The surface this minibinder covers on its target, a bacterial thiol-disulfide oxidoreductase, joins a partly hydrophobic helix face to a long loop with exposed backbone groups. Every structure and every effect on binding described here is computed, not measured.

Target: MKPLLLFDGYCLLCQASVHFILKYERDDSLQFAPLHAEISQKILSEHGLDSNYVDSLVFYNGKECLVKSDAALMAASYLKLPWSILKFLSVLPKFLRDPVYDWIAKNRYRWFGKDTSCLLPTPELENRFHQD

Starting binder: DDPYYSDEYLRNHPGAILQLNFYYDQGYGYYSPRQIRRILRRFFRLNRDGYFSRFIVRPARRLYRRVRRDQ

This is the structural model for those sequences.
Amino acid sequence: MKPLLLFDGYCLLCQASVHFILKYERDDSLQFAPLHAEISQKILSEHGLDSNYVDSLVFYNGKECLVKSDAALMAASYLKLPWSILKFLSVLPKFLRDPVYDWIAKNRYRWFGKDTSCLLPTPELENRFHQD
Amino acid sequence: DDPYYSDEYLRNHPGAILQLNFYYDQGYGYYSPRQIRRILRRFFRLNRDGYFSRFIVRPARRLYRRVRRDQ
Repeated sequence: MKPLLLFDGYCLLCQASVHFILKYERDDSLQFAPLHAEISQKILSEHGLDSNYVDSLVFYNGKECLVKSDAALMAASYLKLPWSILKFLSVLPKFLRDPVYDWIAKNRYRWFGKDTSCLLPTPELENRFHQD
Repeated sequence: DDPYYSDEYLRNHPGAILQLNFYYDQGYGYYSPRQIRRILRRFFRLNRDGYFSRFIVRPARRLYRRVRRDQ
């Protein structure tokens, strides 16, 4: 199964992050789905998360769900240099990385804004996005 | 009247600016430079009172300068 990144489709920070990944990715192996989509809710519930989970990015590889900083760093590993170097932040323990992630995520709407509609893929990328 | 990127649409969908920037970065050619400038001038008019987050305004200004420079 191709790797799947679940993201908050209404958060402008997350929309910008998805566009950043699409701009700097090494290849087209990543798939995307909004967290509110039916496929995302099913995956979350199957892996012990709330089906309405929106607290972080989620990276799903077909077997496990990575959350918070783990998901972000895994996504970064799919980018071209120099951006893929960010994966090496994984040498830091989660108890140091995740509080920083949580602080940003807690304030994401206040700091960066929110859209009233979910990010829509371009026609060239529709097969990369899993919308209901 | 232009049904795309109306005042109401831009007020409610600031993410459209991020998408417009992405289209330009990728060279998809969905919008001419003139259309992009018109959309961005409308966005800036709506933002006279600081309505939009700086997170969106900064990319909009950068895109506007890039589009003008590439002319």

Each step mutates the template, the best design so far. Residues belong to the binder unless marked as the target's.

We begin with P14H, Q19H and F55I. In helix 2, P14 rests on target L12 and Q19 hydrogen-bonds to the target's L120 backbone; in helix 4, F55 covers target L12, L13, A16 and F112. For this variant, predicted binding strength shrinks sharply. No reliable pose emerges, so the cause stays open.

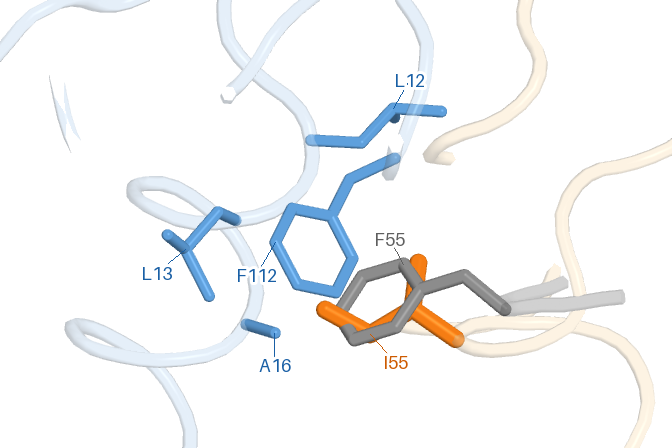
F55I beside target L12, L13, A16 and F112, with the old side chain gray, the new orange and the target's residues blue. Here and below, any dashes link polar atoms that lie close in one sampled model; the description keeps to bonds found in a majority of the models.

Next come D25E, Q26M and I56V. D25 forms a salt bridge with target K23, Q26 grazes target L22 and K23, and I56 leans on target L12. Relative to the template, the modelled binder is about equivalent, and the mutations are dropped. E25 keeps the charge and the bridge, M26 meets target K23, and V56 nearly loses contact, so gains and losses may cancel.

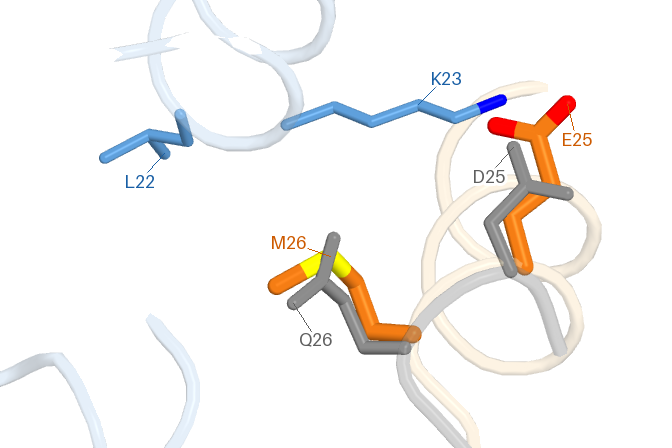
D25E and Q26M beside target L22 and K23.

Step three combines F22H, I56N and R66I. F22, in helix 2, lies against target H19, L22 and L125; I56 meets target L12, and R66 has no lasting partner. If tested, this variant should fall far behind the template. It finds no convincing pose, perhaps because two hydrophobic contacts turn polar.

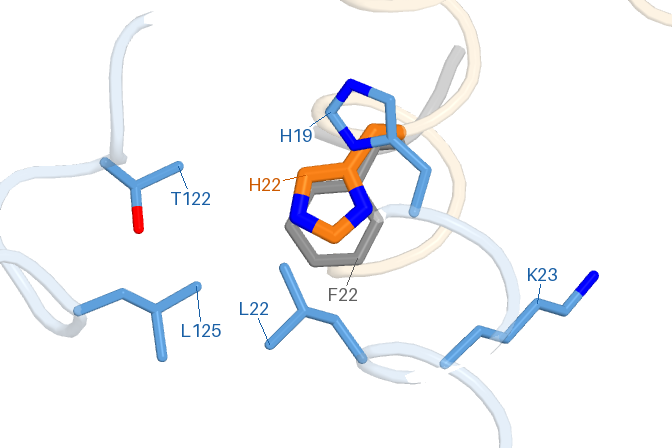
F22H among target H19, L22 and L125.

L18I alone reshapes a helix 2 residue touching target L12 and A16. Computed binding strength shrinks. I18 also reaches target H19, so the contacts do not explain the loss: touching more need not mean fitting better.

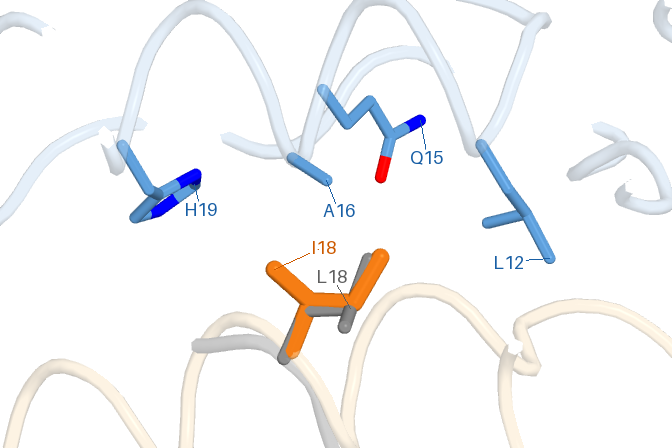
L18I against target L12, Q15, A16 and H19.

Now L18I joins H13N and F22Y. The loop residue H13 hydrogen-bonds to target D115 and S117, while L18 and F22 lie along the target helix. Together they make a better predicted binder, which becomes the template. N13 hydrogen-bonds to the target backbone at T116 and S117, I18 adds target Q15 and H19, and Y22 keeps the old ring's partners. Since L18I alone loses, the gain presumably needs one or both companions.

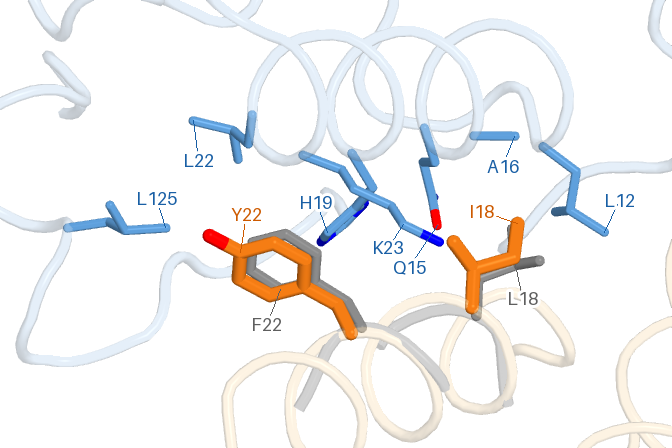
F22Y and L18I with target L12, Q15, H19, L22 and L125.

N13Q, Y22R and Y28R alter those backbone bonds, the ring on target H19, L22 and L125, and a loop contact with target E124. This design is expected to trail the template by a wide margin. Its placement is uncertain; arginine at 22 may suit the target's leucines poorly.

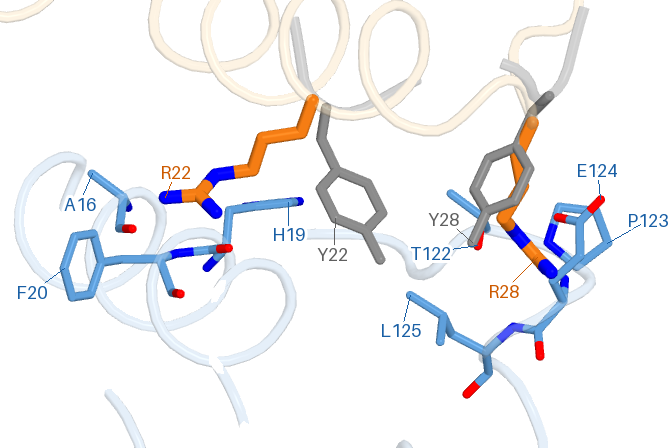
Y22R and Y28R, laid onto the earlier pose, near target H19, E124 and L125.

Step seven tries N13H, Q19F and Y30R. N13 and Q19 bond to the target loop's backbone, and Y30 to target E124. Predicted binding weakens greatly, with no dependable pose. One possible cause is that phenylalanine's side chain cannot replace glutamine's hydrogen bond.

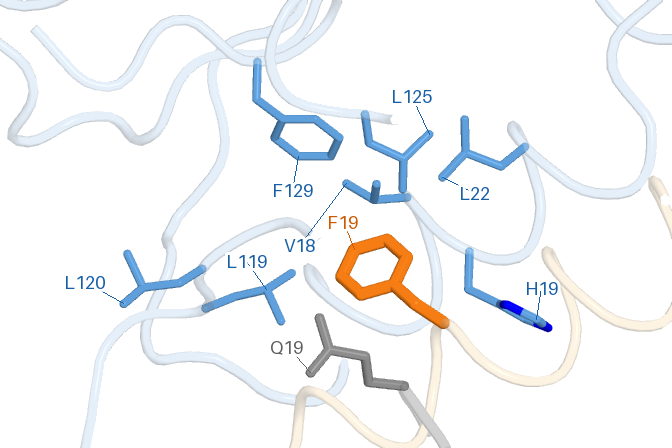
Q19F near target H19, L119, L120 and L125.

N13H, I18F and Q19N change the same two amides, plus the residue spanning target L12, Q15, A16 and H19. Relative to the template, they make a much poorer modelled binder. H13 still bonds to the target loop and F18 keeps its neighbours, but N19 bonds to target H19 instead of L120. Asparagine may be too short to reach that backbone.

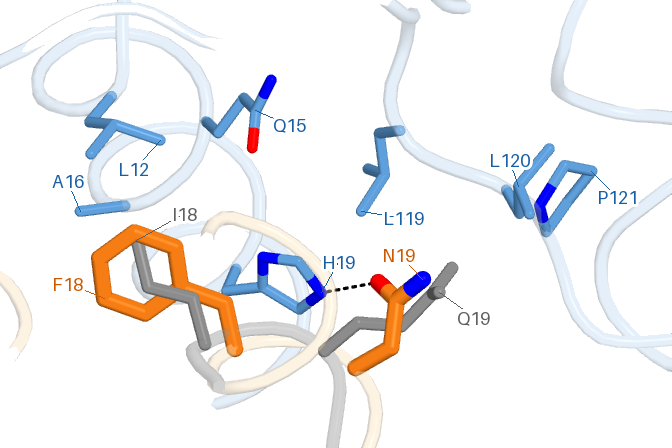
I18F and Q19N with target L12, A16, H19 and L120.

P59L, L63F and V67A all fall in helix 4, at positions without persistent target contact. If tested, the variant should come out ahead, and it becomes the template. The new residues also stay off the target, while S53 shifts its hydrogen bond from the backbone of target W111 to that of F112, and F55 leaves target L13. Removing a proline may steady the helix, though the contacts offer no clear explanation.

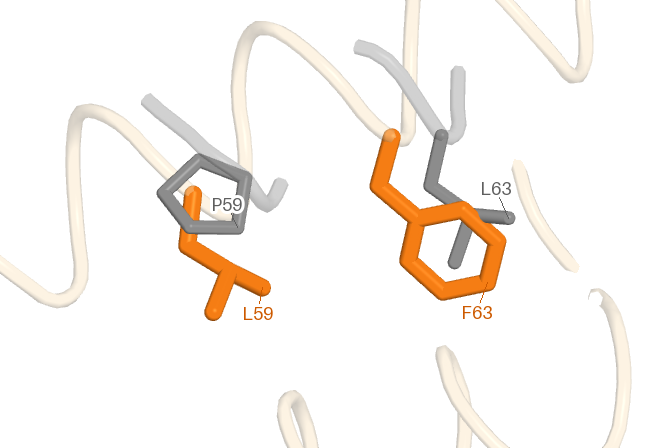
P59L and L63F, with no target residue close enough to draw.

P14K by itself replaces the proline resting on target L12. Computed binding strength shrinks steeply. K14 bonds through its backbone to target D115, but the leucine contact vanishes, as do N13's bonds to the target backbone. Proline probably supplies both a compact hydrophobic surface and the rigidity that positions its neighbour.

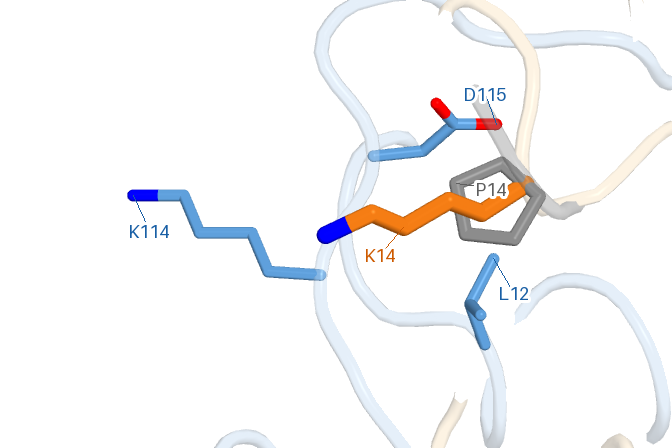
P14K beside target L12, K114 and D115.

P14D, I18V and Q19L change two residues on target L12 and the one bonded to target L120. The result is a far poorer predicted binder than the template, without a trustworthy pose. Losing the proline ring, some hydrophobic bulk and an amide could each contribute.

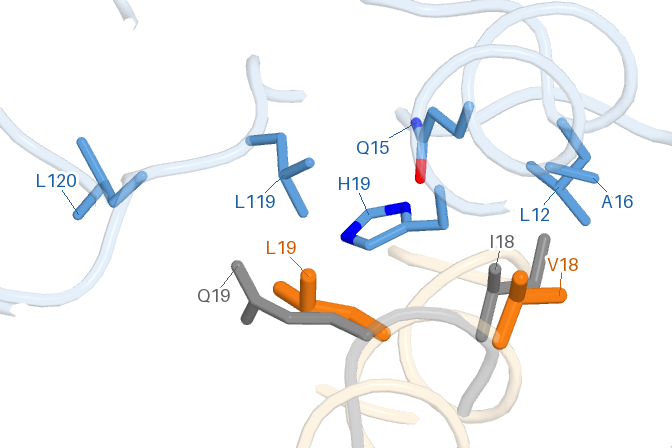
Q19L and I18V, overlaid on the earlier pose, with target L12, H19 and L120.

Step twelve restores two starting residues, through N13H at the target loop and I18L at the target helix, and adds F55Q where the ring covers target L12, A16 and F112. It should land far behind the template. No clear pose forms; glutamine is plausibly too polar for that patch.

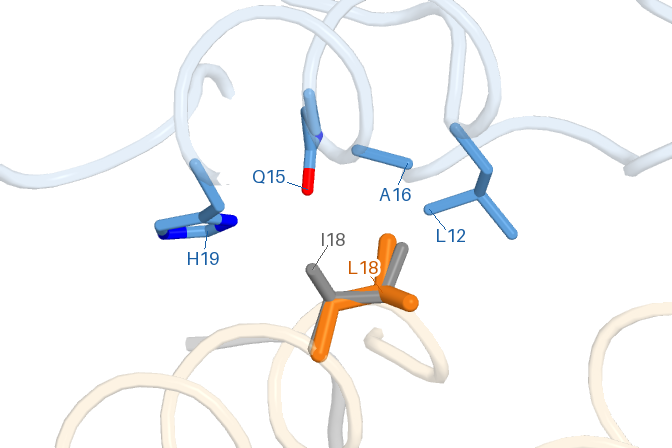
I18L against target L12, Q15, A16 and H19.

P14I, I18V and Q19N revisit the contacts with target L12 and the target's L120 backbone. Modelled affinity drops heavily, and the pose is unresolved. A hydrophobic residue at 14 may be no substitute for proline, but its companions cloud that inference.

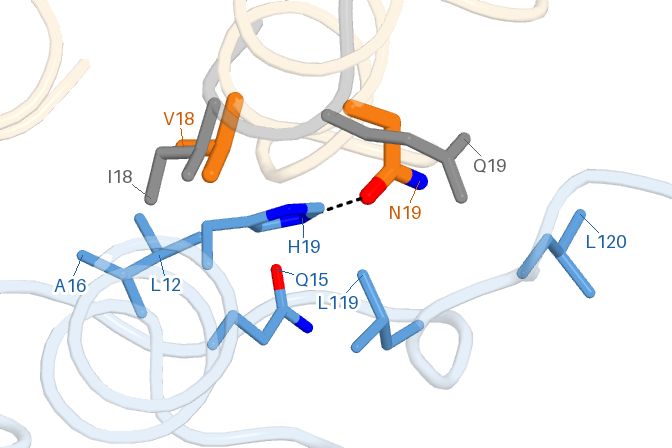
Q19N and I18V near target L12, H19, L119 and L120.

Y9F removes a hydroxyl from a helix 1 residue with no regular target partner. It makes a better predicted binder and is carried forward. F9 now settles on target L119, and Y30 gains packing against target E124. The less polar ring likely sits more comfortably against leucine.

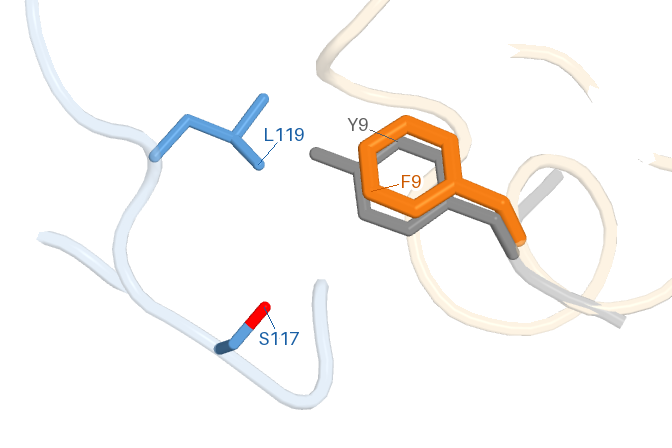
Y9F beside target S117 and L119.

Next are P3D, Y22F and I56Q. P3 has no stable contact, Y22 touches target H19, L22, K23 and L125, and I56 meets target L12. The variant is expected to finish far behind the template. Q56 keeps its partner and D3 finds none, but F22 loses target K23, and F9, N12 and N13 lose packing on the target loop. The damage seems distributed, with no single mutation isolated.

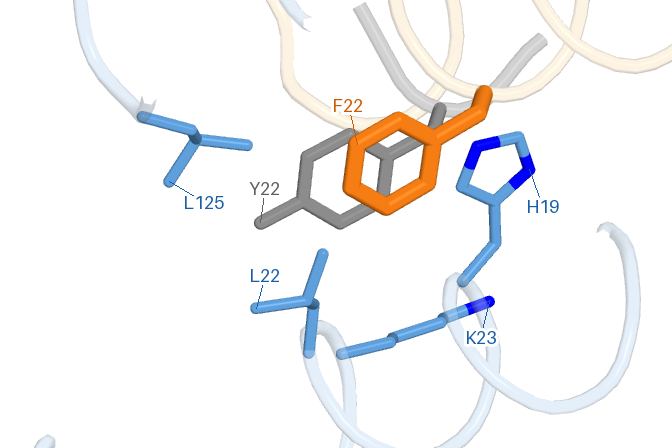
Y22F among target H19, L22, K23 and L125.

I18L, Y22L and Y23E alter two residues on the target helix and a tyrosine bonded to the target's T122 backbone. Predicted binding strength falls a long way. L18 gives up target Q15 and H19, binder L22 loses target K23, and E23 lacks the hydrogen bond. Thinner coverage and a negative charge near target E124 may both hurt.

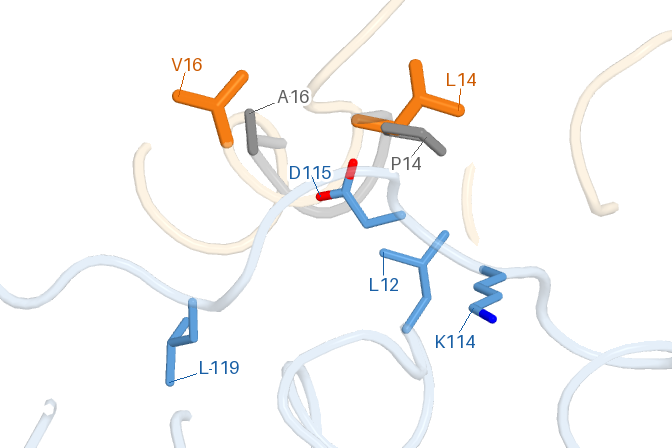
P14L and A16V near target L12, K114, D115 and L119, a separate variant from the one just described.

That separate step, which precedes the I18L, Y22L and Y23E variant and uses the same template, combines P14L, A16V and I56L. P14 and I56 touch target L12, while binder A16 brushes target D115 and L119. The modelled binder is far poorer and has no settled pose, again consistent with a need for proline.

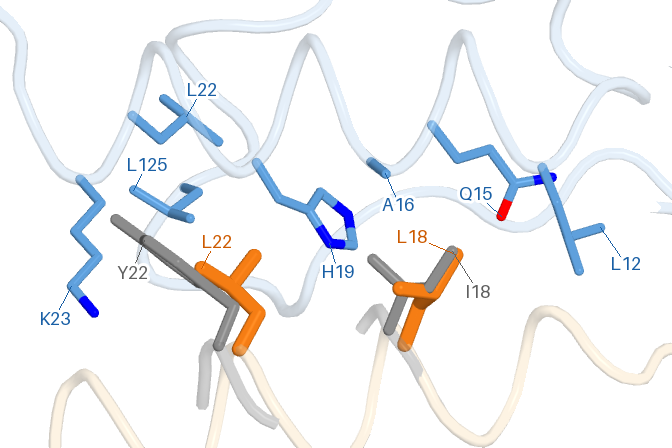
I18L and Y22L, from the variant with Y23E, near target L12, H19, L22 and L125.

N12S, P14F and Y28L change residues touching target T116, L12 and E124, respectively. If tested, they should come out far behind the template. The binder cannot be placed reliably, and proline's loss is once more a suspect.

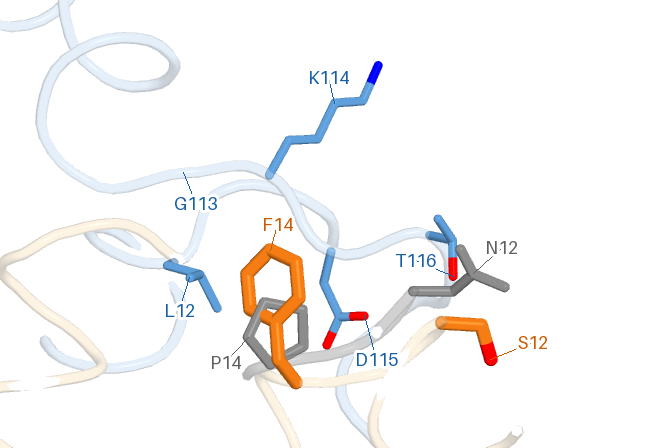
N12S and P14F beside target L12, D115 and T116.

F9K, Y28L and F55A remove rings from target L119, from target E124, and from the target patch of L12, A16 and F112. Computed binding strength shrinks drastically. No firm pose remains, probably because so much hydrophobic surface disappears.

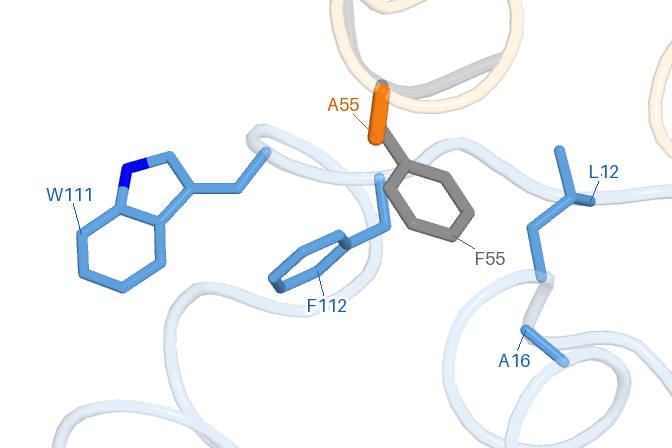
F55A, laid onto the earlier pose, with target L12, A16, W111 and F112.

The best design carries Y9F, H13N, L18I, F22Y, P59L, L63F and V67A, and is predicted to bind far better than the start, with a confidently modelled interface.

Final binder: DDPYYSDEFLRNNPGAIIQLNYYYDQGYGYYSPRQIRRILRRFFRLNRDGYFSRFIVRLARRFYRRARRDQ

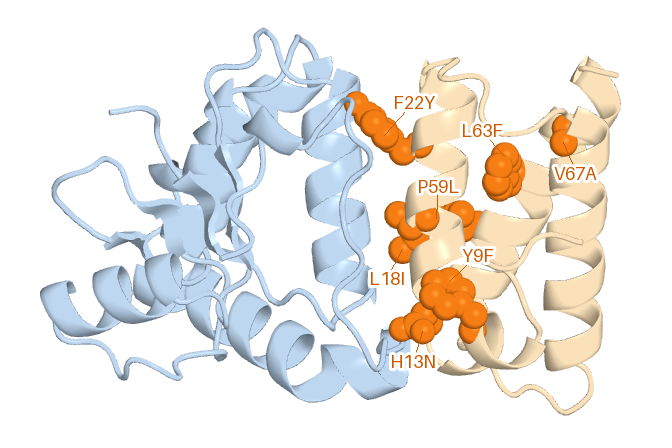
The final complex, with the target pale blue, the binder pale orange and the mutated side chains as orange spheres.

The predictions favor hydrophobic cover around target L12, supplied by P14, I18, F55 and I56, with phenylalanine at 9 against target L119 and an aromatic ring at 22 against target H19, L22 and L125. Along the target loop they favor hydrogen bonding, from the amides N13 and Q19 and the tyrosines Y23 and Y30, while either acid at 25 can pair with target K23. N13, I18 and Y22 are supported only as a set, as are the three helix 4 mutations. The clearest thing to avoid is replacing P14. On the less direct evidence of combined mutations, also avoid shortening Q19 or making it hydrophobic, and trading the rings at 22 and 55 for small, strongly polar or charged side chains.